# An antibody Fv against the strand face of a STAS domain

A glutamine near the N terminus formed the hub of this site on a STAS domain-containing protein from an unclassified Prasinovirus. It lay in a strand beside the antibody's CDR-H3 loop, with further strands on one side and a helix on the other. All structures and effects described here came from computational prediction and may differ from real binding.

Target sequence: MTPTQVGIKLNDTTSASELDSFFTQVWSQDKRVNIVLDATDCRRISLRRILSMKGVLDEHRHSSNKYIDHTVVLVNSRFARFILRAGLAIIKTERPVYISTPT

Starting Fv: VH: QVQLQQPGADLVRPGVSVKLSCKASGYDFKFFSMNWVKQRPGQGLEWIGMISPGKDSTRLSQKFKDKATLTVDKSSSTAYMQLSSPTSEDSAVYYCARPNVYDNALAYWGQGTLVTVSA VL: DIVLTQSPASLTVSLGQRATISCRASKSVTNNLGTQLEWYQQKPGQPPKLLIYRGSTLESGIPARFSGSGSRTDFTLTINPVEADDVATYYCQQTYSDETTFGGGTKLEIK

The predicted pose of the binder on its target:
Amino acid sequence: MTPTQVGIKLNDTTSASELDSFFTQVWSQDKRVNIVLDATDCRRISLRRILSMKGVLDEHRHSSNKYIDHTVVLVNSRFARFILRAGLAIIKTERPVYISTPT
Amino acid sequence: QVQLQQPGADLVRPGVSVKLSCKASGYDFKFFSMNWVKQRPGQGLEWIGMISPGKDSTRLSQKFKDKATLTVDKSSSTAYMQLSSPTSEDSAVYYCARPNVYDNALAYWGQGTLVTVSA
Amino acid sequence: DIVLTQSPASLTVSLGQRATISCRASKSVTNNLGTQLEWYQQKPGQPPKLLIYRGSTLESGIPARFSGSGSRTDFTLTINPVEADDVATYYCQQTYSDETTFGGGTKLEIK
Repeated sequence: MTPTQVGIKLNDTTSASELDSFFTQVWSQDKRVNIVLDATDCRRISLRRILSMKGVLDEHRHSSNKYIDHTVVLVNSRFARFILRAGLAIIKTERPVYISTPT
Repeated sequence: QVQLQQPGADLVRPGVSVKLSCKASGYDFKFFSMNWVKQRPGQGLEWIGMISPGKDSTRLSQKFKDKATLTVDKSSSTAYMQLSSPTSEDSAVYYCARPNVYDNALAYWGQGTLVTVSA
Repeated sequence: DIVLTQSPASLTVSLGQRATISCRASKSVTNNLGTQLEWYQQKPGQPPKLLIYRGSTLESGIPARFSGSGSRTDFTLTINPVEADDVATYYCQQTYSDETTFGGGTKLEIK
């Protein structure tokens, strides 16, 4: 069965607790999902900020493996993609994470 | 900007399968589903199904499961819908549509292909 | 399947007045992530155009005179004030279930 798509818009002030709440709500549907993280409005994507989310991602590791088919992160630049790849190499998620630009 | 390009018309003989195309541009094709919607002249909208290009997996409405086959060509960013054994009941406009990033709301639509099945 | 029943099938309003279109679902289309109900406008010879998603969120580029309200099974599209450009057929859609469905449509005319 094709997984359901669920997305959230991120910005430069999005907190770890906002991501935690989003993931918790997604798992409560008890359905397999494709996640879209829309970071195209984020103007400051840093390795420090990405790594600050590691705790939340770690807390959701079991549920991510159970429910996520894959995640797509939408960014607006090749620099942002590079920084995200670096952060994801450290975090090492349970399911595939892809990074895409709008064009 | 997201664009979905469909041919304007296709004339089809009864019983001869037809394959409709929808060429996508302006986004990363493999990460968003492509939906197909039927509309007979003067009638409402019917969802046919969707395909997830990255997984090449499909979901079809029960009404169309033996009528429509959905495929993609990722290298050309093109989605296809094949109608098997067309009858006059299959004469309609067929739209392709892509959801927004947040859910399954269909934010982007092709112009539609008018399929006419001659009697 | 979730059946969507739109009412009225057609309505005629004067320019500048309020138009109200109803969509009733046979089962709730609201969950903990919100409402999975959409509104579309379709003009003759054109594809449908998304107006509202998640029951009440206005799509980018859509005028603020369009609004959606309701929850669970009862939903309303409001156009206020109605302008000449609003002559169209309006459809609701639920994306709650794996087999999404559309309402039968409501035709809006200006007198």

Residues are numbered sequentially along each chain, without an antibody numbering scheme. Binder residues are marked VH or VL.

In the starting model, CDR-H3 hydrogen-bonded to that glutamine, target Q5, and VH V101 rested against target V36, D38 and L74. VH F31 covered target V72, Y98 and S100, while CDR-L1 met the helix. Each mutant was built from and compared with the reference, the best design up to that point.

## CDR-H3 and the surrounding loops

The first mutant combined VH D28->N/VH R59->N/VH Y102->R/VL L33->V. VH D28 had hydrogen-bonded to target S100, and VH R59 had grazed target T2. VH Y102 had paired its backbone with target G7, lain against I8 and K9, and hydrogen-bonded to D38. VL L33 had touched target V6, Q25 and Q29. The variant was predicted to lose much of its affinity and was dropped. No reliable complex emerged. An arginine beside target K9 may have been unfavorable, but no single change could be blamed.

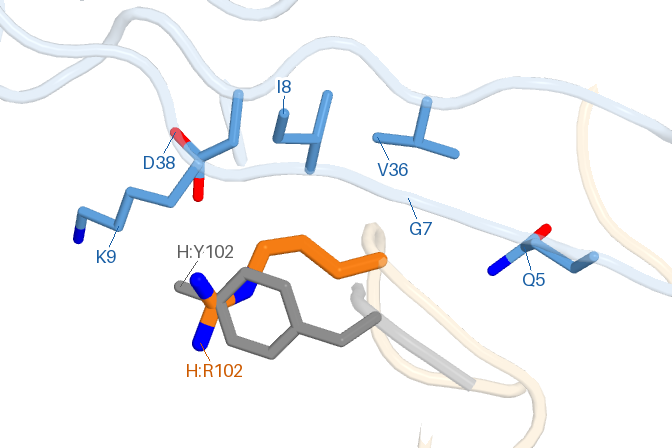
VH Y102->R near target Q5, G7, K9 and D38, with the old side chain gray, the new one orange and target residues blue. Only one of the repeated predictions is pictured each time, with dashes for its possible hydrogen bonds; the description keeps to bonds found in a majority of the models.

The binder was next changed by VH N104->Y, where the asparagine had brushed target T4 and Q5. What followed for predicted binding was impairment, and the asparagine stayed. The model could not place this mutant with confidence; perhaps the ring was too bulky so near the strand.

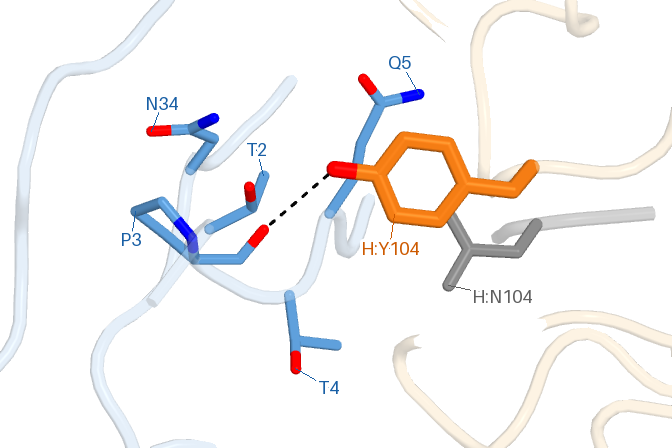
VH N104->Y beside target T4 and Q5.

## The CDR-H1 and CDR-H2 surface

VH K55->S removed a lysine that had formed a salt bridge with target D69. In this binder, the change left predicted binding about the same and was not adopted. Serine made no lasting contact, and VH F32 also lost touch with target L74. The salt bridge apparently contributed little, as is common where water competes for the charges.

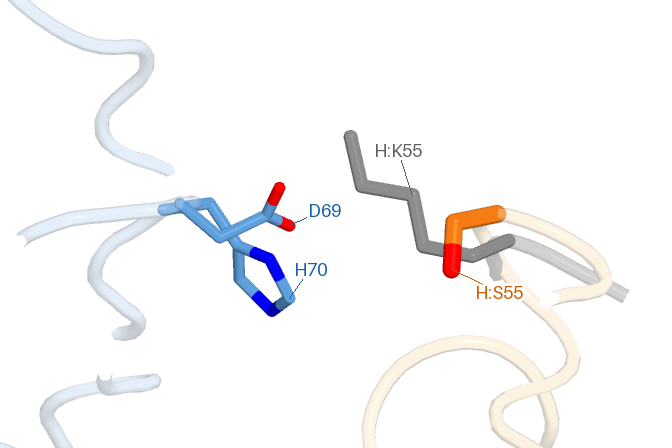
VH K55->S near target D69 and H70.

VH F32 had rested against target L74 in the reference. Following VH F32->Q, the target was expected to be bound less well, so phenylalanine was retained. The mutant's position on the target was uncertain. A polar amide was probably a poor partner for leucine, although the ring may also have supported its own loop.

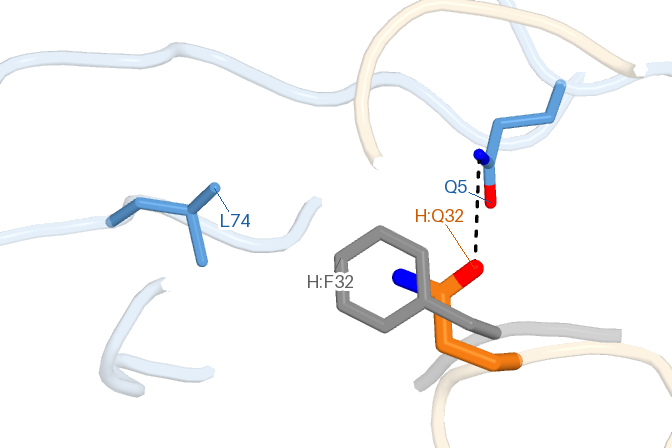
VH F32->Q near target Q5 and L74.

VH S57->G took away a hydroxyl that had hydrogen-bonded to target T2. The binder with glycine roughly matched the reference in predicted affinity and did not replace it. Glycine had no steady partner, suggesting that this bond was dispensable.

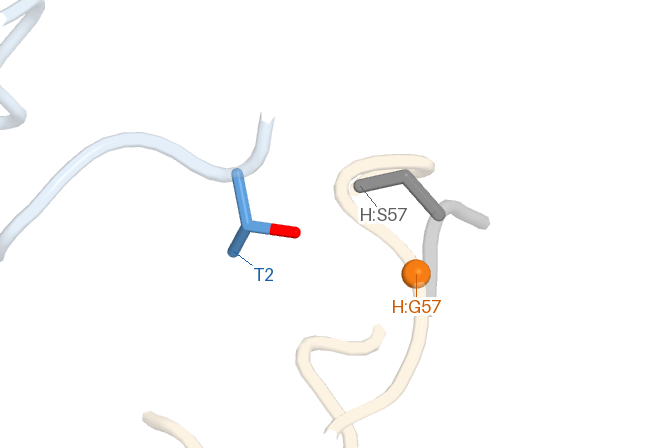
VH S57->G beside target T2.

VH S33->Y altered a serine with no persistent target contact. The modeled complex suggested tighter binding, and the mutant became the reference. Tyrosine lay against target T2 and hydrogen-bonded to the backbone of P3. Its length and terminal hydroxyl probably let it span a gap that serine could not.

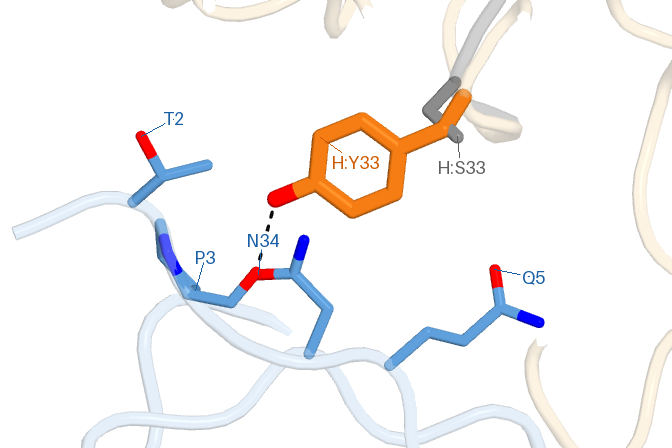
VH S33->Y among target T2, P3, Q5 and N34.

VH G54->L added a side chain where glycine had not engaged the target. This variant was predicted to gain a great deal of affinity and was carried forward. Leucine settled against target H70 and Y98, likely burying ring surfaces that had been left uncovered.

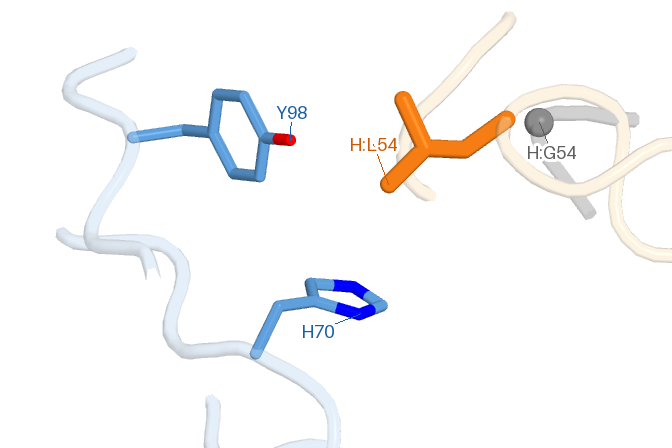
VH G54->L beside target H70 and Y98.

That leucine, in contact with target H70 and Y98, was then exchanged by VH L54->F. The computed consequence was severely impaired binding, and leucine remained. Phenylalanine reached the same rings, but VH F32 lost target L74 and VH V101 lost target D38. The larger, more rigid side chain may have levered neighboring loops away.

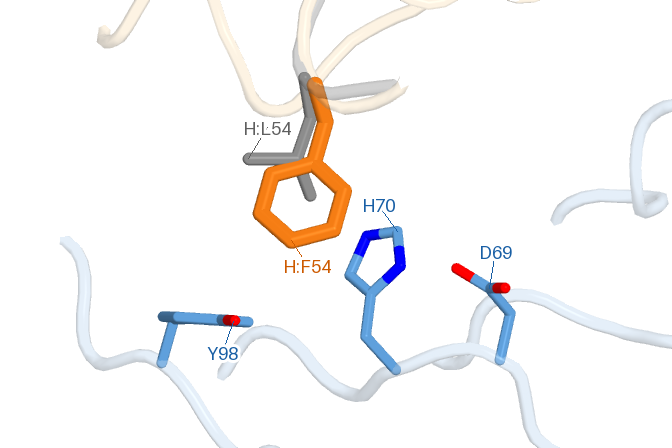
VH L54->F near target D69, H70 and Y98.

## The target's N-terminal segment and the patches flanking it

VH P99->I replaced a proline that had only skimmed target Q5. The change did not appreciably alter predicted binding and was set aside. Isoleucine pressed against Q5, VH S57 hydrogen-bonded to target T2, and VL N31 lay closer against target Q29. These added contacts did not explain the unchanged outcome.

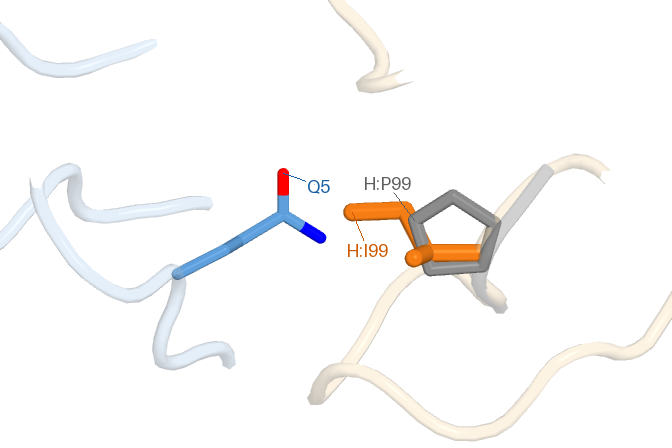
VH P99->I beside target Q5.

Another mutant carried VH L54->I/VL N31->S/VL L33->V/VL D98->E. In the reference, VH L54 touched target H70 and Y98, VL N31 hydrogen-bonded to target Q29, VL L33 met target Q25, V26 and Q29, and VL D98 grazed target T4 and K31. Following these changes, the target was predicted to be bound less well, and none was kept. The isoleucine missed H70, the serine lost Q29 and the valine missed V26, while the glutamate reached target M1. VH R59 also lost its hold on target T2. Reduced reach was a plausible cause, but the changes were not separated.

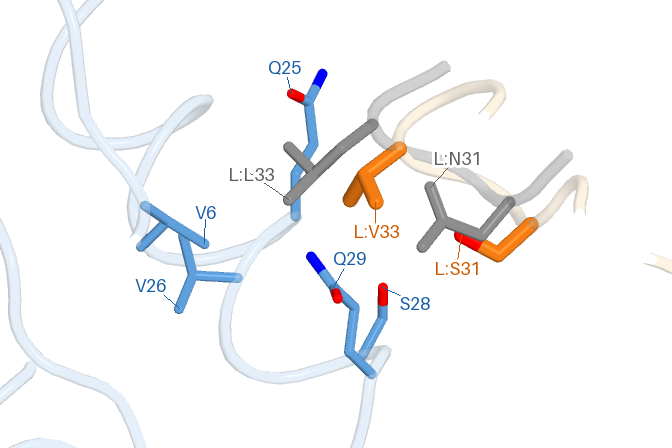
VL L33->V/VL N31->S near target Q25, V26, S28 and Q29.

VH T58->I altered a residue whose backbone hydrogen-bonded to target T2. The binder with isoleucine was computed to perform about as well as the reference, which stood. The bond survived, presumably because it did not depend on the side chain.

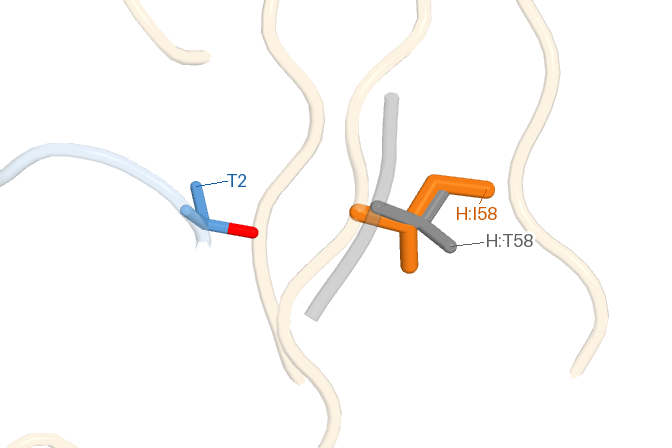
VH T58->I beside target T2.

VH S52->L replaced a serine without a stable target partner. The model suggested that this tightened binding, and the mutant became the reference. Leucine only lightly touched target N34 and H70. Meanwhile, VH Y33 lost a hydrogen bond it had been making to target N34, and VH K55 approached the like-charged target R95. The contacts did not account for the gain, though leucine may have filled space or steadied CDR-H2.

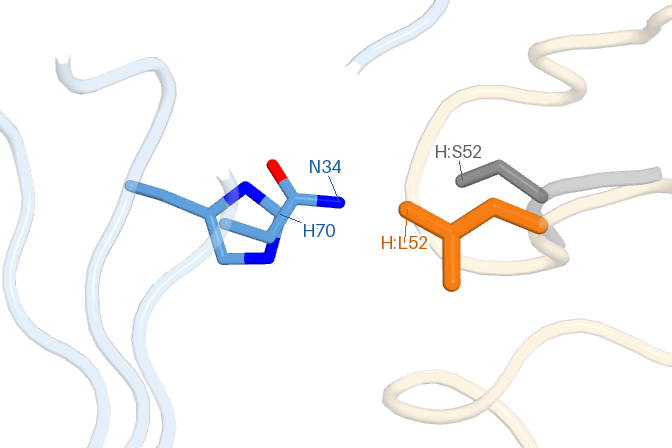
VH S52->L near target N34 and H70.

VH L54->P/VH S57->R/VH D103->T/VL T100->S was tested as a set. VH L54 had covered target H70 and Y98, VH S57 had brushed target T2, and the VH D103 backbone had bonded to target Q5; VL T100 had no regular contact. The variant was expected to bind far more weakly and was discarded. It yielded no dependable binding geometry. Proline may have sacrificed the leucine's contacts and distorted the loop, but the other changes could also have contributed.

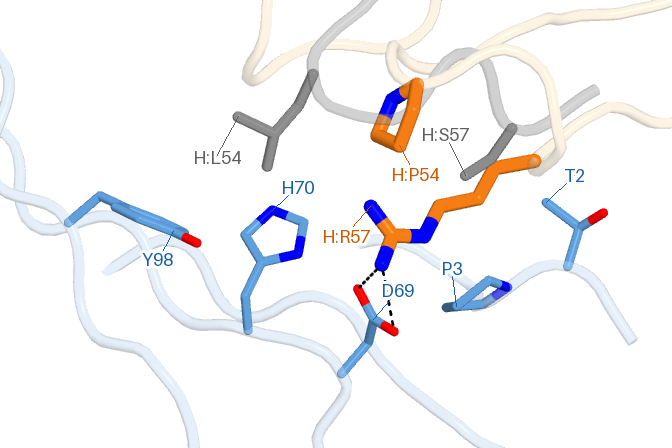
VH S57->R/VH L54->P near target T2, P3, H70 and Y98.

The binder was also changed by VH P99->T/VH D103->S/VH N104->D/VL D98->Y. VH P99 had lightly touched target Q5, the VH D103 backbone had bonded to it, VH N104 had skimmed target T4 and Q5, and VL D98 had grazed target K31. The predicted result was enhanced binding, and the whole set entered the reference. The threonine hydrogen-bonded to Q5, the serine preserved the backbone bond, and the aspartate bonded to the Q5 backbone. The new tyrosine lay against target M1, and VH Y102 drew closer to target G7. A fuller polar network and coverage of the methionine may both have helped; neither was tested alone.

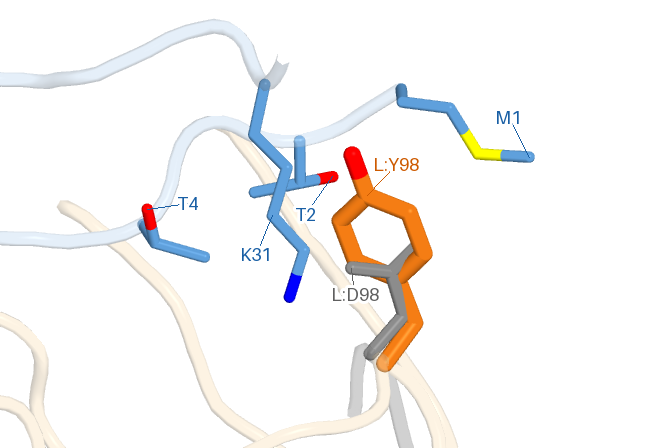
VL D98->Y among target M1, T2, T4 and K31.

VH R59->L removed an arginine that now lay along target T2 and hydrogen-bonded to its backbone. In this binder, the change reduced predicted binding, so arginine was kept. Leucine still touched T2 but could not supply the bond, and the VH T58 backbone bond to T2 disappeared too. Closer contact between VH D28 and target S100 apparently did not compensate.

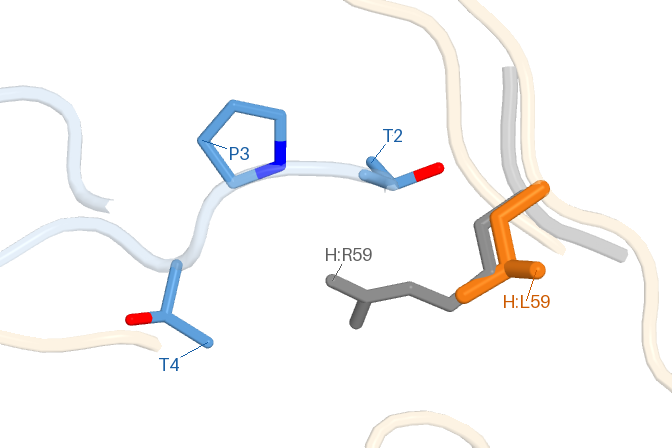
VH R59->L near target T2, P3 and T4.

VH D28->N, now made alone, altered the aspartate that hydrogen-bonded to target S100. The target was expected to be bound about as well as by the reference, and the change was not taken up. Asparagine made only glancing contact with S100, suggesting that this bond mattered little.

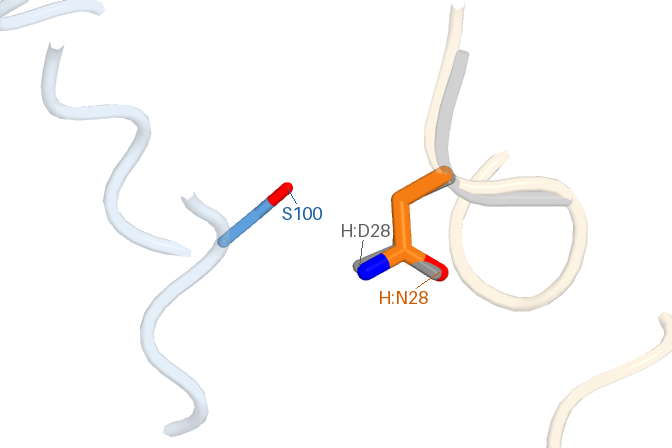
VH D28->N beside target S100.

## What the site asks of a binder

The best design carried VH S33->Y/VH S52->L/VH G54->L/VH P99->T/VH D103->S/VH N104->D/VL D98->Y. Its interface was modeled with confidence, and it was predicted to bind far better than the starting Fv.

Final Fv: VH: QVQLQQPGADLVRPGVSVKLSCKASGYDFKFFYMNWVKQRPGQGLEWIGMILPLKDSTRLSQKFKDKATLTVDKSSSTAYMQLSSPTSEDSAVYYCARTNVYSDALAYWGQGTLVTVSA VL: DIVLTQSPASLTVSLGQRATISCRASKSVTNNLGTQLEWYQQKPGQPPKLLIYRGSTLESGIPARFSGSGSRTDFTLTINPVEADDVATYYCQQTYSYETTFGGGTKLEIK

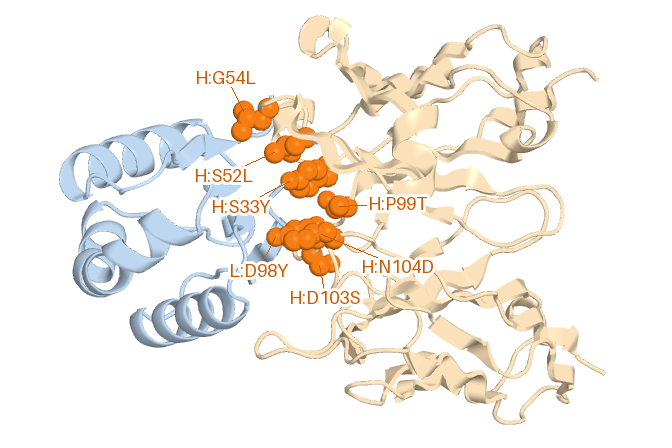
The final complex, with the target pale blue, the binder pale orange and side chains that differ from the start as orange spheres.

The predictions favored a CDR-H3 that followed the target strand from Q5 to G7, with backbone hydrogen bonds, small polar side chains around Q5, and VH V101 and Y102 against the sheet. Beside it, they favored leucine at VH 54 over target H70 and Y98, leucine at VH 52, and phenylalanine at VH 32 against target L74. The target's N terminus was best served by side chains offering both reach and a hydrogen bond, namely VH Y33 and R59. VL Y98 on target M1, VL N31 and L33 on the helix, and VH F31 on the sheet completed the interface, although their individual contributions were not established.

The side chains at VH 28, 55, 57 and 58 mattered little in the substitutions tried singly. The predictions argued against bulky rings at VH 54 and 104, a polar replacement for VH F32, and giving up the hydrogen bond from VH R59 to the target backbone.